Scientist: The target is MioC, an FMN-binding protein from Vibrionaceae: MKELTLITGSTLGGAEYVGDHLAELLEQEGYNVNVINEGELGDVTNATHLLLVTSTHGAGDYPDNLAPMMAALKASKPDLTSLKYAIIAIGDSSYDTFCGAGKAASVLFKSLGARESAPMLEIDILDQPLPEEPAEVWLSQHKLAICE

The starting minibinder is: MPYPLPRHPTAEQRRARRAFYRVWWPRHLEPYHRRQFAIYAYFERRGRSREALYAFLRGIEPQE

How does it sit?

Colleague: Every structure and binding effect here is inferred by computation, not observed. The binder's opening loop and first helix cover an acidic face: R7 pairs with target E40 and D43, while R14, R15 and R17 pair with target E27, E24 and D20, respectively. Binder Y21, W25 and H28 gather around target L12. The second helix lies along target S94 to D96, and the tail reaches toward target S10 and T56.

Scientist: What happens in the first round, with H8F and Y21S?

Colleague: Predicted affinity falls, and no reliable pose emerges. In the parent, binder H8 rests on target I36, while Y21 hydrogen-bonds to the target's L12 backbone and touches its G13 and Y17. Serine is probably too short for that, though either mutation could be responsible. The start remains the parent.

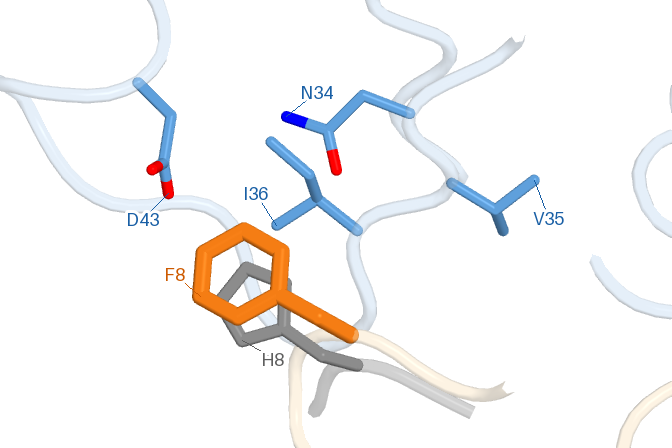
H8F near target I36, with the old side chain gray, the new one orange and target residues blue. Dashes in these pictures mark polar contacts in a single prediction; some don't hold up in repeat predictions, and the text doesn't count them.

Scientist: And H33R with E64L?

Colleague: That is a large predicted gain, and both carry forward. Binder R33 keeps the hydrogen bond to the target's I125 backbone, adds one to its L126 backbone and reaches its P129. Binder L64 trades glutamate's hydrogen bonds around target S10 for a backbone bond with target L12 and packing against target G91 and I125. Longer reach and not having to bury a charge may both help.

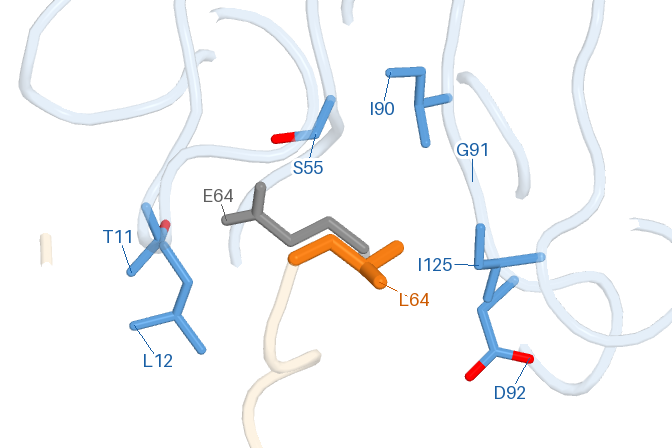
E64L among target L12, G91 and I125.

Scientist: How about H8L and Y21W?

Colleague: Predicted binding is much weaker, so both are dropped. Binder L8 still touches target I36. W21 keeps tyrosine's packing but loses the hydrogen bond to the target's L12 backbone, which suggests the hydroxyl matters.

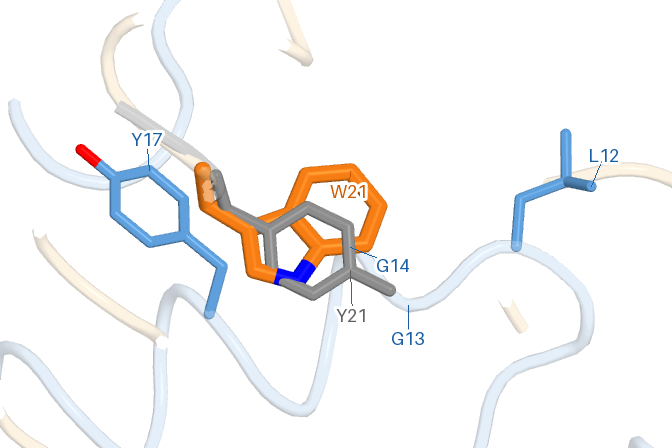
Y21W beside target L12, G13 and Y17.

Scientist: What do R18I and R58F do?

Colleague: They make a poorer predicted binder, and the parent stays. Binder I18 still lies against target D20 and H21, but cannot hydrogen-bond to the histidine and no longer meets target Y17. F58 gives up a salt bridge to target D96. Both sites plausibly prefer a long polar side chain.

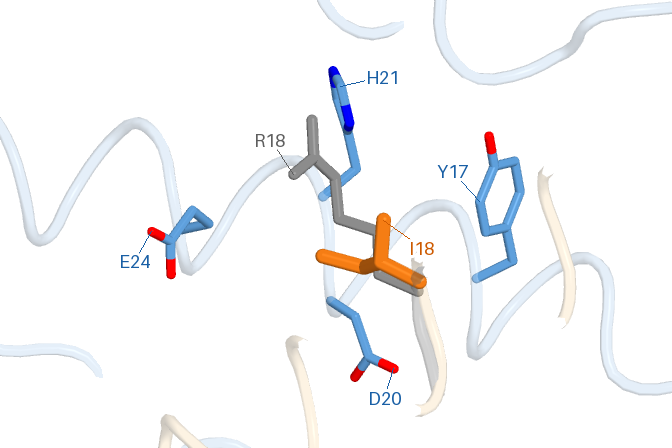
R18I near target Y17, D20 and H21.

Scientist: Next, M1H with W24I?

Colleague: The pair is predicted to be very harmful and is discarded. Binder H1 keeps its packing and adds a hydrogen bond to target E16, while I24 loses only a glancing touch on target L12. Binder E61 also loses its hydrogen bond to target H57, but these changes hardly explain so large an effect.

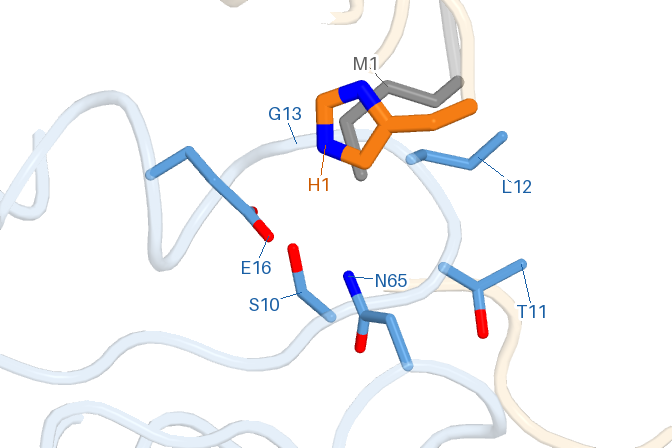
M1H beside target G13 and E16.

Scientist: What about R15Y and P62Y?

Colleague: Predicted affinity falls sharply, with no dependable pose, so neither stays. Tyrosine cannot reproduce binder R15's salt bridge to target E24. Replacing P62, which rests on target Y95, may also loosen the tail.

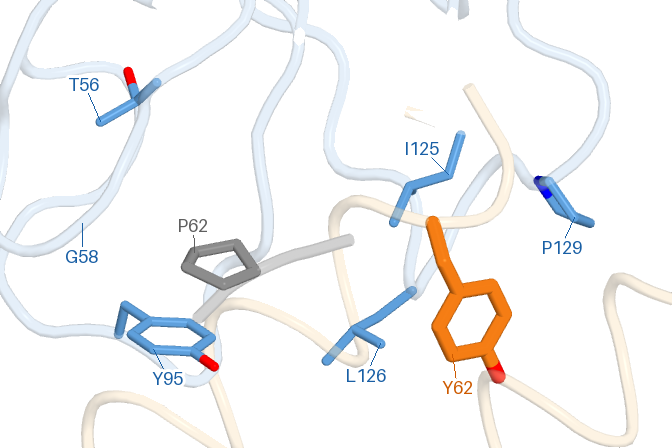
P62Y laid onto the parent's pose, near target T56, G58 and Y95.

Scientist: And Y54M with Q63S?

Colleague: They are predicted to be harmless, but the parent is retained. Binder M54 keeps target Y95 and D96 while losing S94, and S63 only grazes target L12. A new hydrogen bond from the binder's L57 backbone to target Y95 may compensate.

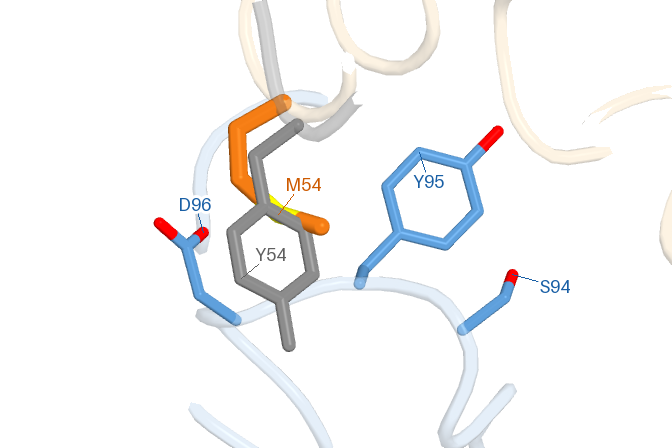
Y54M beside target S94, Y95 and D96.

Scientist: How do L29Y and L64F fare?

Colleague: They bring a large predicted loss and are set aside. Binder Y29 gains a hydrogen bond to target D92 but leaves target P129, and F64 exchanges target G91 for G14, S55 and I90. Binder W25 and Y32 lose some of their earlier packing, so the bigger rings may displace their neighbours.

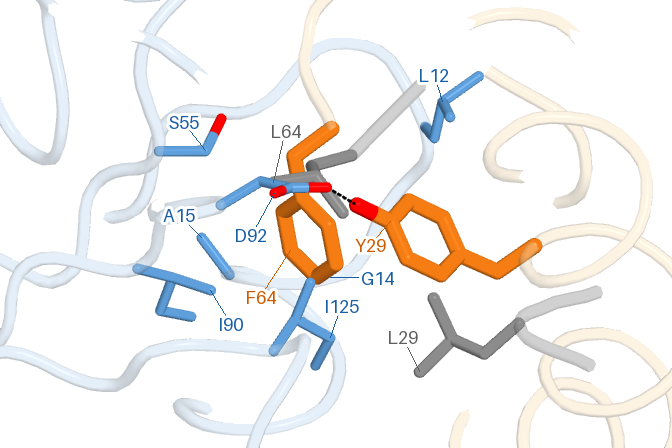
L64F and L29Y among target S55, I90, D92 and I125.

Scientist: What follows from Y40I and E61P?

Colleague: Predicted affinity rises, making this the parent. Binder I40 settles against target S94, where tyrosine had no lasting contact. P61 loses glutamate's hydrogen bond to target H57 and just brushes target Y95. The added packing or a stiffer tail could account for the gain.

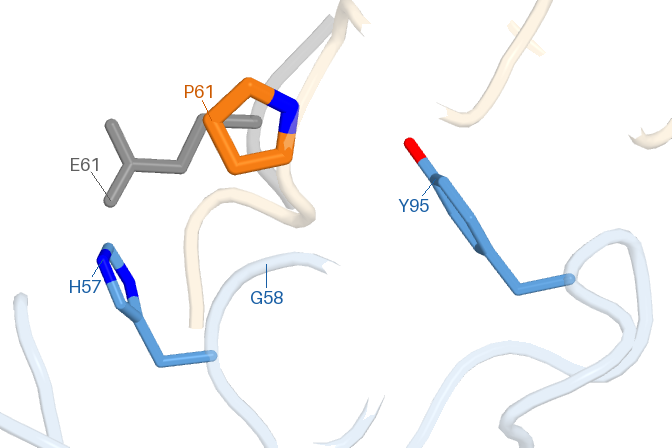
E61P near target H57, G58 and Y95.

Scientist: Then M1Q and P62Q?

Colleague: Predicted binding is about the same, and neither is adopted. Binder Q1 adds hydrogen bonds to target S10 and E16, and Q62 to target H57, G58 and T97, while binder P2 and W24 slip off target L12. New hydrogen bonds may only repay the cost of taking polar groups out of water.

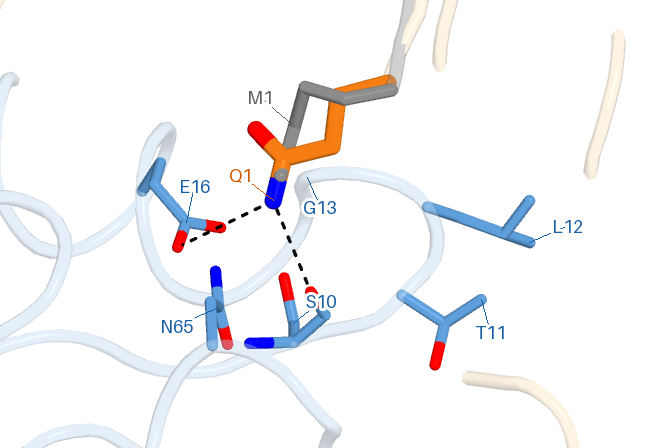
M1Q beside target S10, G13 and E16.

Scientist: What about R7K together with Y21W?

Colleague: Predicted binding is weaker, so the parent stands. Binder K7 keeps the salt bridges to target E40 and D43 but loses arginine's hydrogen bond to the target's E38 backbone. W21 again lacks the bond to target L12. Preserving charge and aromatic character seems insufficient for this pair.

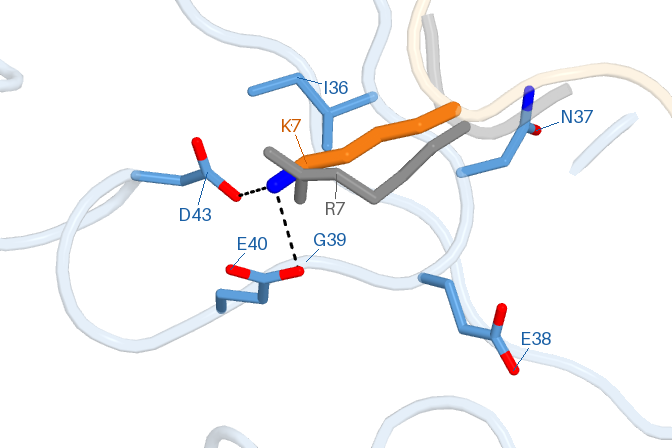
R7K near target E38, E40 and D43.

Scientist: And W24Y with Y54R?

Colleague: Predicted affinity holds level, and the parent is unchanged. Binder Y24 touches target L12 more lightly, and R54 retains only target D96. The packing surrendered appears dispensable.

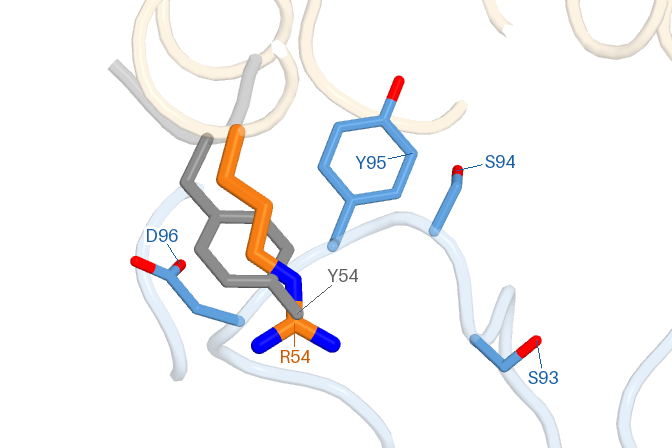
Y54R alongside target S94, Y95 and D96.

Scientist: How does a round with Y54H and I60L go?

Colleague: There is no clear predicted gain or loss, so neither carries forward. Binder H54 also keeps just target D96. L60 preserves the hydrogen bond to target Y95, which uses the binder's backbone and so may tolerate a different side chain.

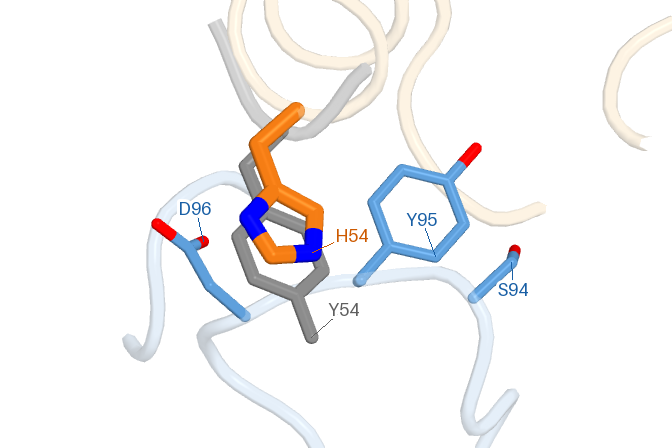
Y54H near target S94, Y95 and D96.

Scientist: What of H8I and R17Y?

Colleague: This is a far poorer predicted binder, without a trustworthy pose, and it is dropped. Binder R17 had a salt bridge to target D20 and a hydrogen bond to target N37, a combination tyrosine cannot supply. Changing H8 beside target I36 may contribute too.

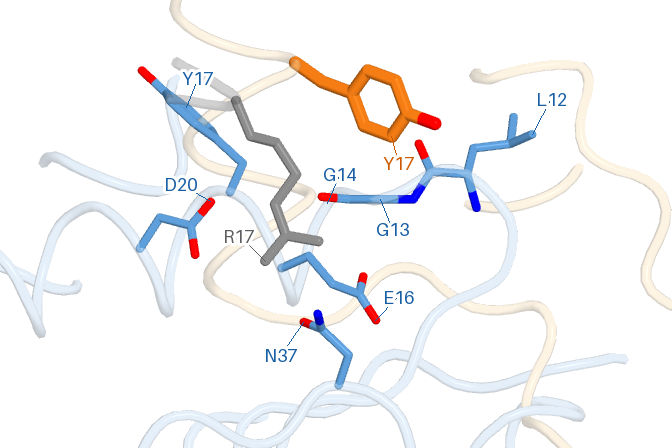
R17Y laid onto the parent's pose, near target E16, D20 and N37.

Scientist: Next, R14M and Q36K?

Colleague: Together they are predicted to be harmful, and neither is kept. Binder M14 still touches target V35 but loses the salt bridge to target E27, and nearby binder P9 and R15 lose packing. K36 forms a salt bridge with target D92 while giving up the hydrogen bond to target S94. The new charge pair apparently cannot cover the losses.

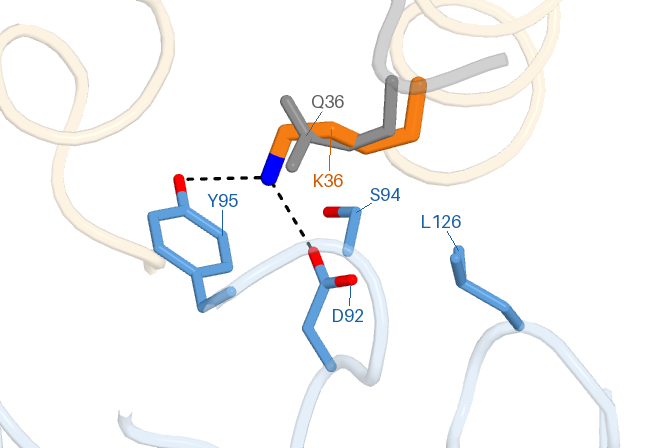
Q36K among target D92, S94, Y95 and L126.

Scientist: And R14E with P61L?

Colleague: The predicted loss is large, with no convincing pose, so the parent remains. Binder E14 would put a negative charge near target D20 and E27, making repulsion likely. L61 also removes any stiffness proline gave the tail.

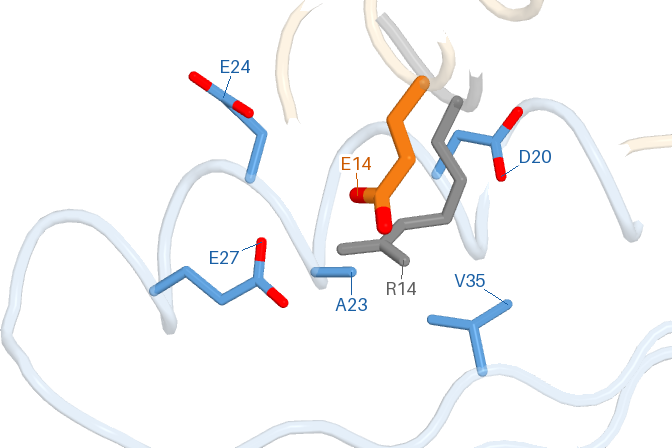
R14E laid onto the parent's pose, near target D20, E27 and V35.

Scientist: What do R22Q and Q36N give?

Colleague: Predicted affinity falls, and both are rejected. Binder Q22 still leans on target Y17, though without a positive charge. The shorter N36 keeps a hydrogen bond to target D92 but misses target S94 and L126, so reach may matter.

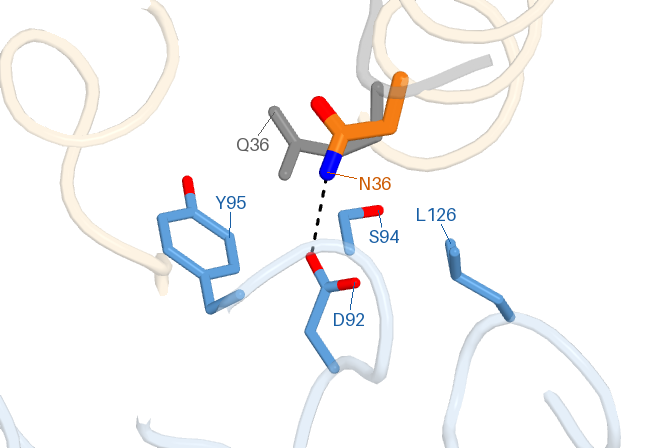
Q36N near target D92, S94 and L126.

Scientist: How about H28Y with Y54H?

Colleague: It is a better predicted binder and becomes the parent. Binder Y28 lies against target L12 as histidine did, and binder Q63 now meets that leucine too. H54 keeps target Y95 and D96 but loses S94. Since Y54H was neutral alongside I60L, a larger ring covering the leucine is the likelier cause, although H28Y never appears alone.

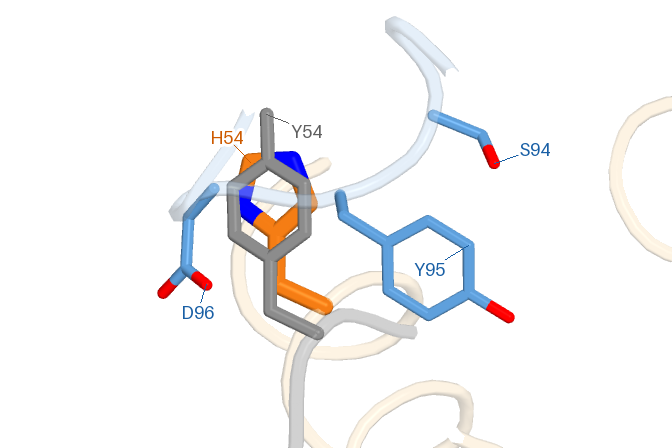
Y54H beside target S94, Y95 and D96.

Scientist: Which design is best overall?

Colleague: That one, carrying H28Y, H33R, Y40I, Y54H, E61P and E64L. Its predicted binding is far stronger than the start's, and its interface is modelled with confidence: MPYPLPRHPTAEQRRARRAFYRVWWPRYLEPYRRRQFAIIAYFERRGRSREALHAFLRGIPPQL

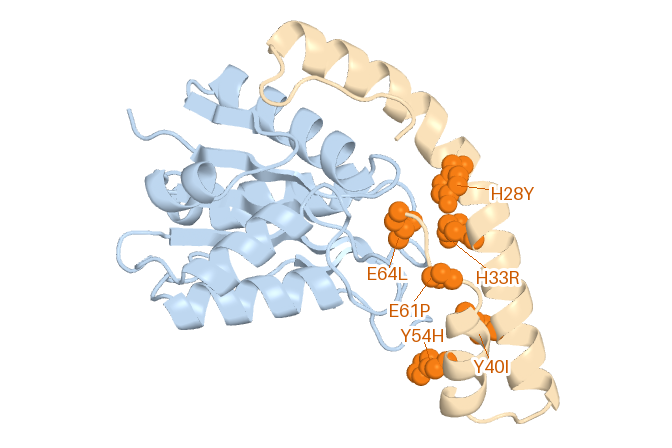
The final complex, with the target pale blue, the binder pale orange and side chains that differ from the start as orange spheres.

Scientist: So what does this target want from a binder?

Colleague: The mutations come in pairs, so individual roles are inferred. The predictions favor arginines at binder positions 7, 14, 15, 17 and 18, offering charge and hydrogen bonds to the acidic face, with R58 opposite target D96. Around target L12 they favor aromatics: binder Y21 with its hydroxyl, W25 and Y28. Near target D92, I125 and L126, they favor leucines at binder 29 and 64 and the long polar side chains of R33 and Q36. Binder I40 and P61 are favored together, while position 54 is tolerant.

They argue against removing or reversing those positive charges, replacing binder Y21, shortening Q36, or putting large rings at both 29 and 64. Extra hydrogen bonds alone do not guarantee a predicted gain.